Side-chain substitutions in a minibinder against a toprim domain protein

The starting design was a 63-residue minibinder that sat with two helices and a strand against a toprim domain-containing protein from Enterobacterales, possibly a single domain of it.

Target sequence: PGDLLLPLHNAGGEVVNVQLINADGDKRMLAGGQVKAACHTLSGPDNAVIWLTEGYATGLTVHRLTGETVCVALSANNLTAVAQQVRCHYPDARLLLAADNDRSGTGQTRAAEAATLTGGTPALPPTEGDWNDVYCQQGAESTRAQLQTFSQPPQPSPFDMLSDADLKAMSASEKAELLAEHYGNTLAVP

Starting design: SEEEEVIELLRKFRKALNKSEEEALEIAMEIYKRFPGYEIKMEYGEDGDPDNYEDVAYIVLRR

Structure prediction before any mutation:
């Protein structure tokens, strides 16, 4: 039997603890290290998009398929603390909360809470399970495409150039005309 | 060499695990700070006691 050592980092990327994972999958941390908000970081080429996952396998799958930075919280109770520290350290990053999709709704609730506190976005898999389950069921190309729908920047809206007062003054018809003009023939198929 | 340094640190880590987890942690953090690309797996010998980390045979693997 063997134990895997997994380094844990703070938001700045410094190693602050180590987790031991035995062959049965049981995990423990060594005494004296930081526990709260410590995460295992899988670094991408920049930090414009940062994914947060609960489990290591899920994080590894997201990282391998997207190439983007992933912070693995290693427990559900740590997800929000990690997200808050990551947001503090990266004020402009898009944070994607890739919690597990479970029947209880707990993952959805935790992702929504972390997203609200940090300005991030919930990014759960479409079916019960985690993103590694999606990979195992649907393969790399399909899973990557689904992950990429979350990581791409929001498409600019034609309303982004208008003041709040201008938007409030526009009728529904005027808003519809602006959208049709912006998107051309792709808007509203009867 | 880098390999020799990592092996020496892993021997110290193994010895410290049975004695002081705080000391073991400091050594592990030094390994990862100095050699961040290594995946470290501890394996036990055929007759190893899982509660005795000195029975561990080491594999220093890859980036």
């Amino acid at each position: 039997p063997g134990d895997l050592l997994l380094p844990l980092h703070n938001a700045g990327g410094e190693v602050v603890n180590v987790q031991l994972i035995n062959a049965d999958g049981d995990k423990r941390m060594l005494a004296g290290g930081q526990v709260k908000a410590a995460c295992h970081t899988l670094s991408g080429p920049d930090n414009a998009v940062i994914w947060l996952t609960e489990g290591y396998a899920t994080g590894l799958t997201v990282h391998r398929l997207t190439g983007e930075t992933v912070c693995v919280a290693l427990s559900a109770n740590n997800l929000t603390a990690v997200a808050q520290q990551v947001r503090c350290h990266y004020p402009d990053a898009r944070l994607l909360l890739a919690a597990d999709n479970d029947r209880s709704g707990t993952g959805q609730t935790r992702a929504a809470e972390a997203a609200t506190l940090t300005g991030g976005t919930p990014a759960l898999p479409p079916t019960e399970g985690d993103w590694n389950d999606v990979y195992c069921q649907q393969g790399a190309e399909s899973t990557r495409a689904q992950l990429q729908t979350f990581s791409q920047p929001p498409q600019p809206s034609p309303f982004d150039m208008l003041s709040d007062a201008d938007l409030k003054a526009m009728s529904a018809s005027e808003k519809a005309e602006l959208l049709a003009e912006h998107y051309g023939n792709t808007l509203a198929v009867p | 060499s880098e390999e020799e340094e990592v092996i020496e640190l892993l021997r110290k880590f193994r010895k410290a695990l049975n004695k002081s987890e705080e000391e073991a942690l400091e050594i592990a953090m030094e390994i990862y700070k100095r050699f961040p690309g290594y995946e470290i797996k501890m394996e036990y010998g055929e007759d190893g006691d899982p509660d005795n980390y000195e029975d561990v045979a080491y594999i220093v693997l890859r980036r």

The binder's first strand paired with the target's N-terminal strand, with backbone hydrogen bonds from Ile40 to target Leu5 and from Met42 to target Asp3. Binder Tyr44 also hydrogen-bonded to Asp3. From the helices, Phe13, Leu25, Ala28, Met29 and Tyr32 covered a largely hydrophobic target surface that included Leu5, Val15, Val18 and Leu30, while Glu21 formed a salt bridge with target Arg28. All structures and outcomes described here were computed, and no affinity was measured. Each mutant was made from, and compared with, the best design up to that point, called the working design.

Glu21→Arg with Ile40→Ala was scored as a large predicted loss, and the mutant could not be placed reliably. Arginine would face target Arg28 with a like charge where there had been a salt bridge, and alanine would cover less of target Leu5. Either could have been responsible.

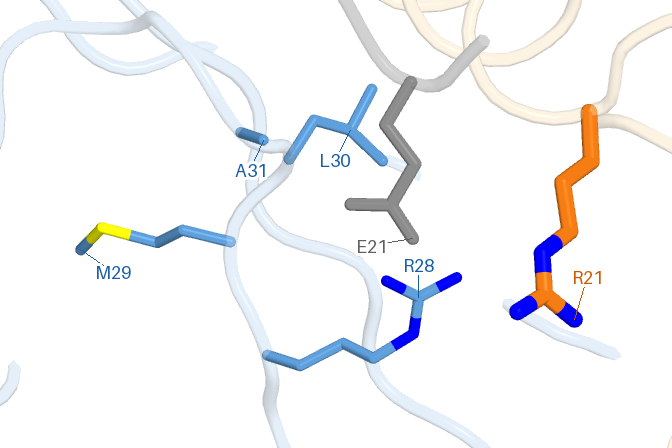
Glu21→Arg near target Arg28 and Ala31, with the mutant laid onto the earlier pose, the old side chain gray, the new one orange and target residues blue. These views use one predicted model apiece and draw its polar contacts as dashes; the description keeps to bonds found in a majority of the models.

Given Met42→Phe, the binder was expected to fall far short of the working design. Methionine had lain against target Asp3 and Leu5, whereas the mutant had no dependable binding mode. A rigid ring may not fit where a flexible chain did, so close to the paired backbones.

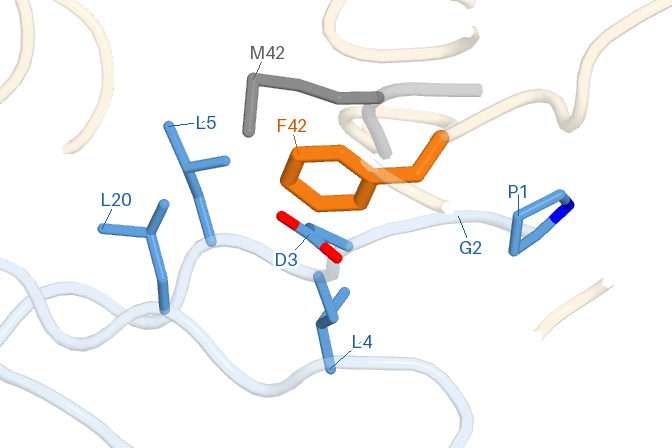
Met42→Phe near target Asp3, Leu5 and Leu20, with the mutant laid onto the earlier pose.

With Glu22→Leu and Tyr44→Lys, predicted affinity decreased sharply. Glu22 had rested on target Ala31, and Tyr44 had hydrogen-bonded to target Asp3. Although lysine might seem a natural partner for aspartate, the pair left the binder's placement uncertain.

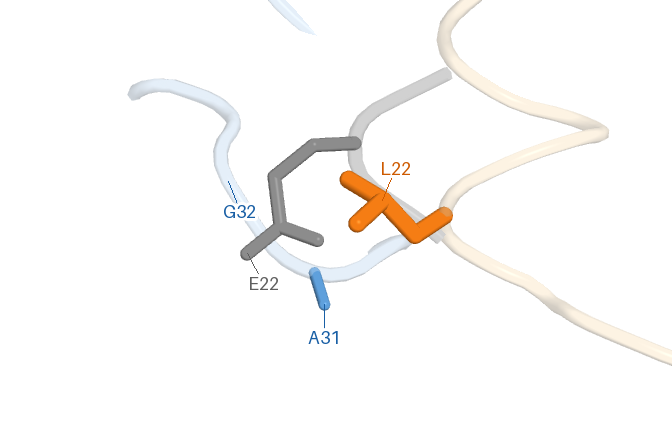
Glu22→Leu beside target Ala31 and Gly32.

The Met29→Ile mutant was modelled as the stronger binder and became the working design. In the second helix, methionine had contacted target Val15 and Val16, while isoleucine only grazed Val15. Elsewhere, binder Leu17 gained a contact with target Leu20, and binder Tyr32 lost one with Val18. A shorter side chain may have let the helices settle differently, but the contacts do not clearly explain the gain.

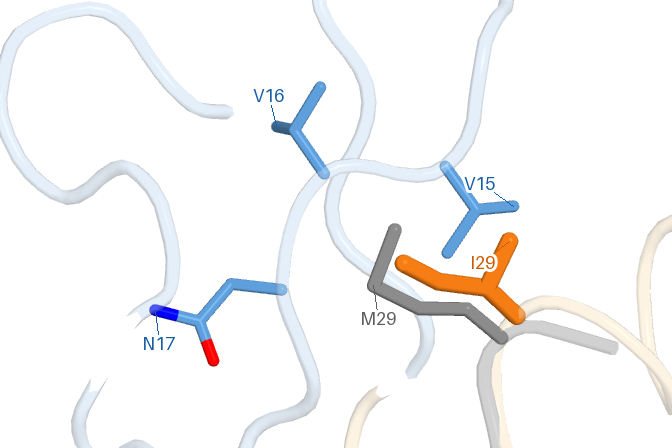
Met29→Ile beside target Val15, Val16 and Asn17.

Following Ile40→Leu and Lys41→Tyr, the target was predicted to be bound better, and both substitutions were carried forward. Leu40 preserved the backbone bond and side-chain contact with target Leu5. Lys41 had merely brushed target Gly2 and Asp3, but tyrosine lay against Leu4. Binder Leu10 also reached target Leu5, and Tyr44 reached Pro1. Fuller coverage of the target strand was a plausible cause, although neither substitution was tested alone.

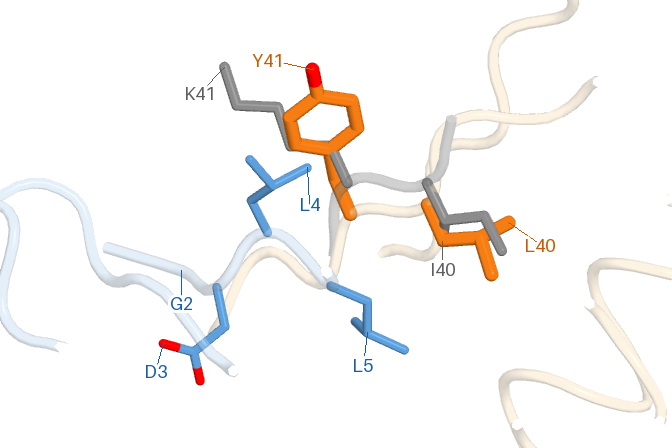
Ile40→Leu and Lys41→Tyr along target Gly2 to Leu5.

For Leu17→Ser with Glu22→Pro, computed affinity was lower than the working design's. Serine, in the first helix, traded a hydrophobic contact with target Leu20 for a hydrogen bond to Arg28, and proline lost the contact with target Ala31. Binder Glu21 gave up both its salt bridge and its hydrogen bond to the Ala31 backbone, and Leu10 left target Leu5. One new polar contact apparently did not repay these losses.

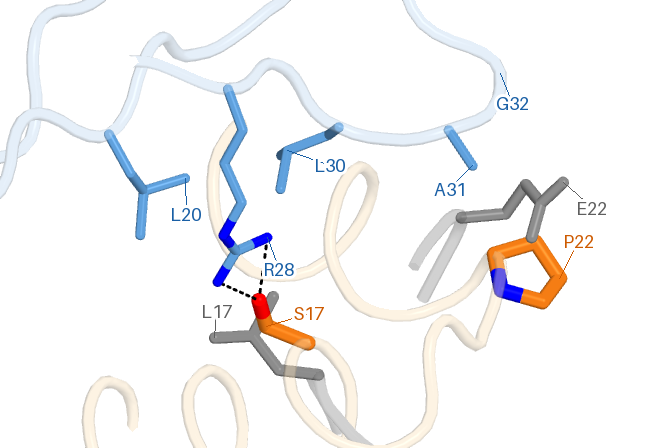
Leu17→Ser and Glu22→Pro near target Leu20, Arg28 and Ala31.

The verdict on Glu22→Trp with Leu25→Trp was a large predicted loss. Glu22 had touched target Ala31, and Leu25 had fitted against target Asn17 and Leu30. No reliable complex emerged, perhaps because two bulky rings held the second helix away from the target.

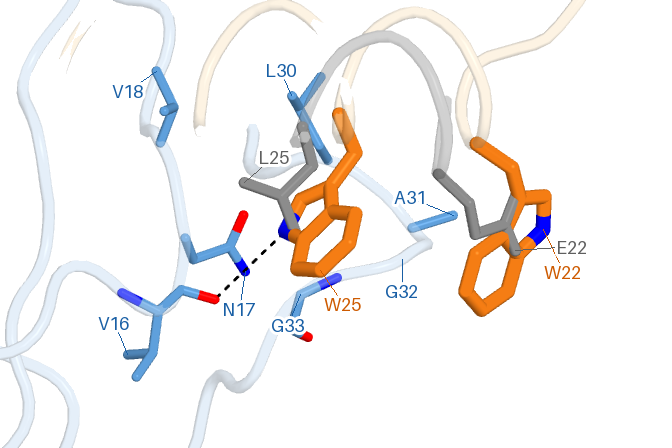
Leu25→Trp and Glu22→Trp facing target Val16 to Val18 and Leu30 to Gly33.

Given Glu21→Asp and Glu43→Asn, the mutant was expected to surpass the working design, and it took over that role. Aspartate retained the salt bridge to target Arg28, the hydrogen bond to the Ala31 backbone and the contacts with Leu30 and Ala31. Asn43, like glutamate, only skimmed target Pro1 and Gly2. These unchanged contacts offered no explanation. A shorter acid may be easier to hold in place, or removing a negative charge near target Asp3 may have helped.

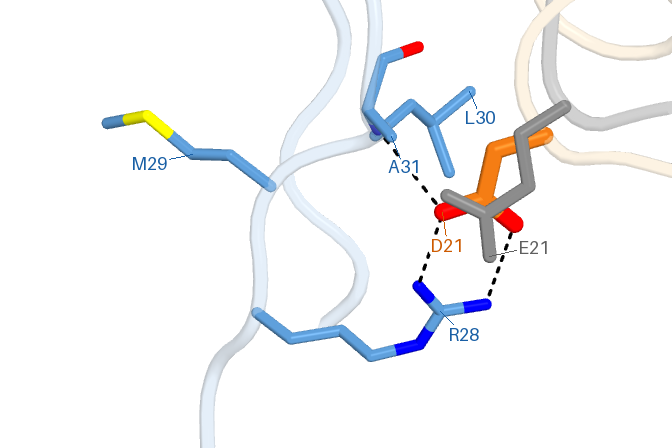
Glu21→Asp beside target Arg28, Leu30 and Ala31.

With Ile29→Trp, affinity was predicted to drop steeply. Isoleucine had by now settled against target Val15, but tryptophan gave no trustworthy placement. Since methionine had also been accommodated here, the site probably accepts aliphatic chains but lacks room for so large a ring.

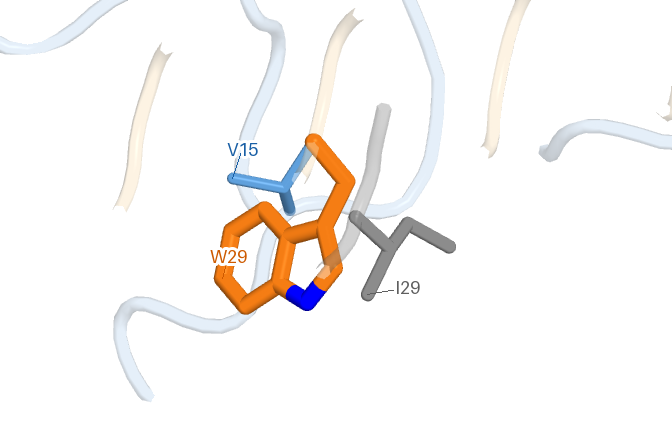
Ile29→Trp beside target Val15.

The mutant carrying Ala28→Met and Tyr44→Leu was modelled as a much weaker binder, and its position on the target was unresolved. Ala28 had been just within reach of target Val18, where methionine might cause crowding. Tyr44 had covered target Pro1 to Asp3, with a backbone bond to Pro1 and a hydrogen bond to Asp3, and leucine has neither its ring nor its hydroxyl.

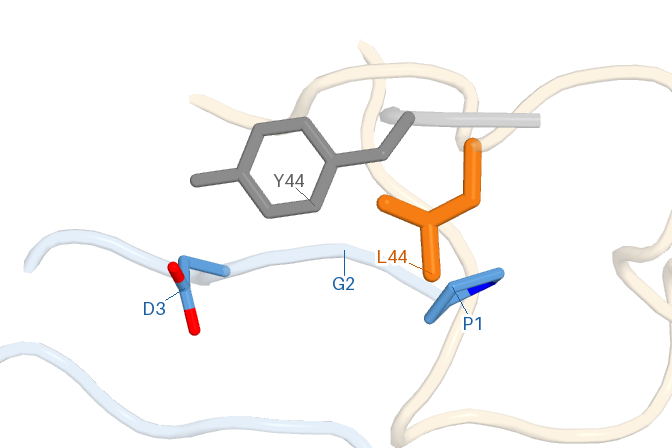
Tyr44→Leu near target Pro1, Gly2 and Asp3, with the mutant laid onto the earlier pose.

Following Glu22→Asp, the target was expected to be bound about as well as before, and the substitution was not retained. The contact with target Ala31 gave way to a faint one with Gly32, which suggested that it had contributed little.

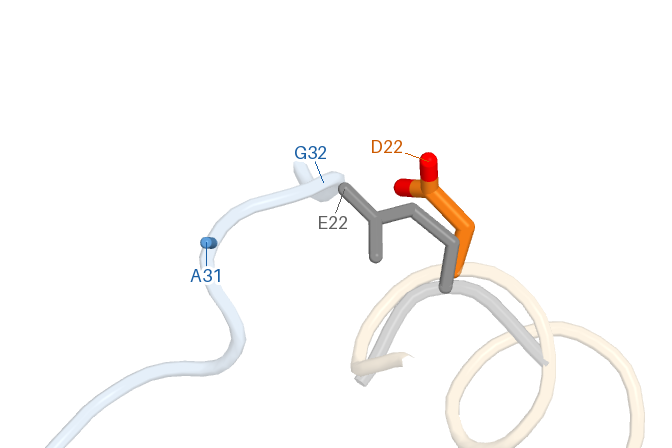
Glu22→Asp beside target Ala31 and Gly32.

For Asp21→Pro with Asn43→Ser, computed affinity was far lower, and no convincing complex was found. Asn43 had hardly engaged the target, whereas proline removed the charge that paired with target Arg28 and has no backbone NH to donate. Position 21 was therefore the likelier cause, though it was not isolated.

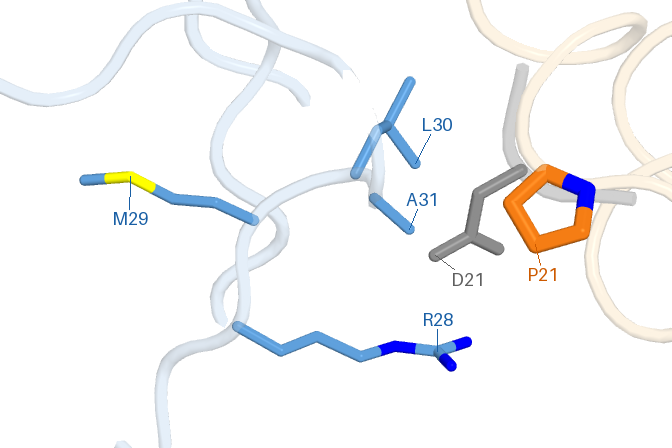
Asp21→Pro beside target Arg28, Leu30 and Ala31.

Leu25→Tyr with Tyr44→Leu was scored as a large predicted loss. Tyr25 hydrogen-bonded to the backbone of target Val16 and contacted Val16, Asn17 and Gly33, but no longer met Leu30. Leu44 touched only target Asp3 and lost both of tyrosine's hydrogen bonds. Binder Leu10, Glu22 and Tyr41 each shed a contact too. The interface seemed to have loosened in several places, and the blame could not be divided.

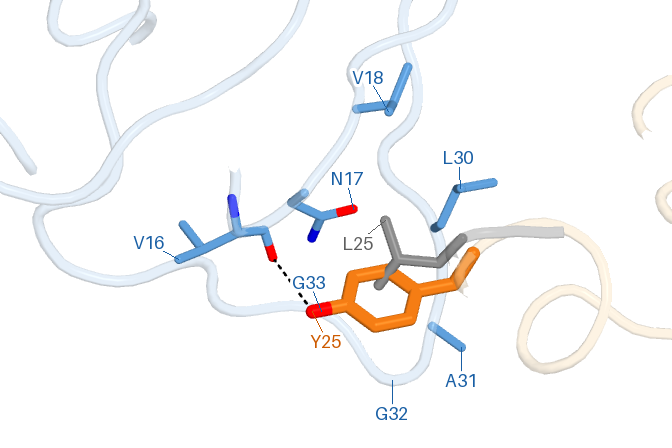
Leu25→Tyr among target Val16, Asn17, Leu30 and Gly33.

Given Met42→His and Asn43→Leu, the mutant was expected to fall well below the working design. The binder shifted, and His42 lay against target Tyr56 instead of bonding to Asp3 and covering Leu5. Leu43 made no lasting contact. Binder Leu40 lost its backbone bond to target Leu5, and Leu10 and Tyr41 lost contacts as well. As with phenylalanine, a ring at position 42 appeared to disturb the strand pairing, although Leu43 may have contributed.

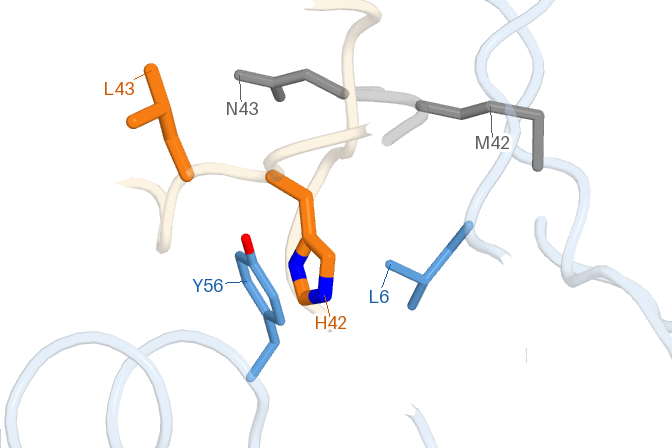
Met42→His and Asn43→Leu with target Leu6 and Tyr56, the old binder laid onto the new pose.

With Tyr41→Phe, predicted affinity stayed about level, and tyrosine was kept. Phenylalanine made the same contacts with target Gly2, Asp3 and Leu4, so the hydroxyl appeared dispensable.

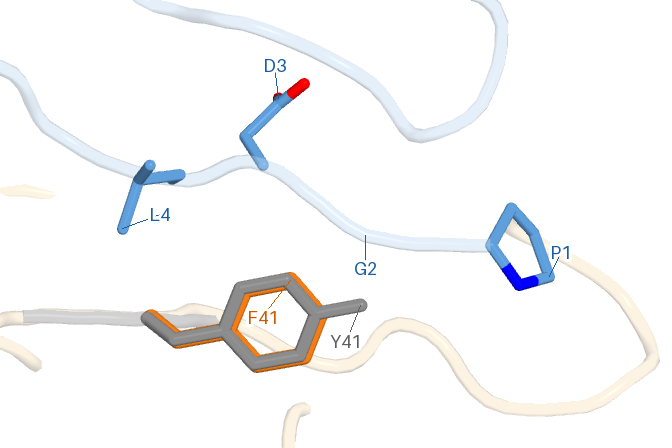
Tyr41→Phe against target Gly2, Asp3 and Leu4.

The Tyr41→Glu mutant was modelled as the weaker binder. Glutamate touched target Gly2 and hydrogen-bonded to its backbone, but it gave up Asp3 and Leu4, and binder Tyr44 lost its packing against target Pro1. Together with the phenylalanine result, this suggested that the aromatic surface mattered more than a hydrogen bond. A negative charge near Asp3 may also have been unfavorable.

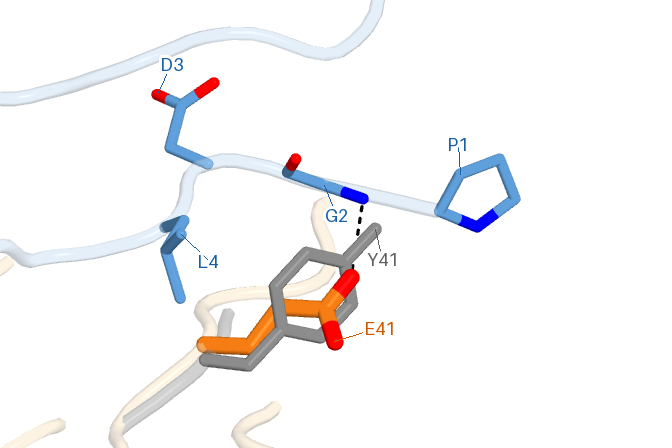
Tyr41→Glu near target Pro1 to Leu4.

The best design overall combined Glu21→Asp, Met29→Ile, Ile40→Leu, Lys41→Tyr and Glu43→Asn. It was predicted to bind far better than the starting design, and its interface was modelled with confidence.

Final design: SEEEEVIELLRKFRKALNKSDEEALEIAIEIYKRFPGYELYMNYGEDGDPDNYEDVAYIVLRR

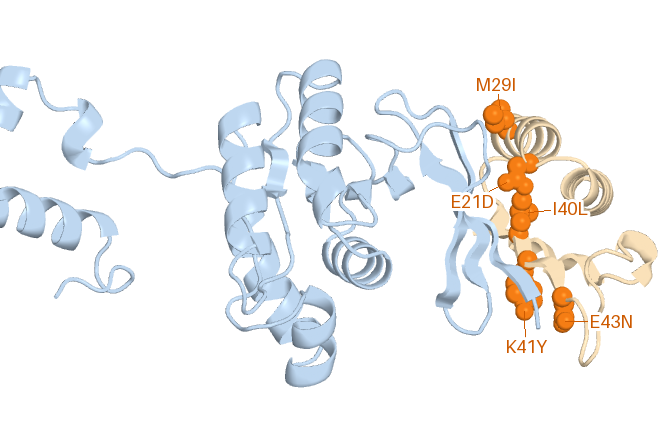
The final complex, with the target pale blue, the binder pale orange and the side chains that differ from the start as orange spheres.

On this target, the predictions favored a binder strand paired with target Asp3 and Leu5, with an aliphatic residue at position 40, an aromatic ring at 41 over target Leu4, and methionine at 42. They favored a hydrophobic helical face, with Leu10 and Phe13 on target Leu5, Leu25 on Leu30, and Ile29 and Tyr32 on Val15. Designs predicted to bind well also kept an acid at 21 opposite target Arg28 and tyrosine at 44 over the target's N-terminus, although these positions were only ever changed alongside others. Position 22 accepted either acid. Binder Arg63 ended up near the like charge of target Arg64, a possible liability that went untested.

The clearest substitutions to avoid were tryptophan at 29, phenylalanine at 42 and glutamate at 41. On the weaker evidence of double mutants, the predictions also disfavored large rings at 25, histidine at 42, proline at 21 or 22, and a positive charge at 21. In no mutant did a new hydrogen bond make up for the hydrophobic contacts lost with it.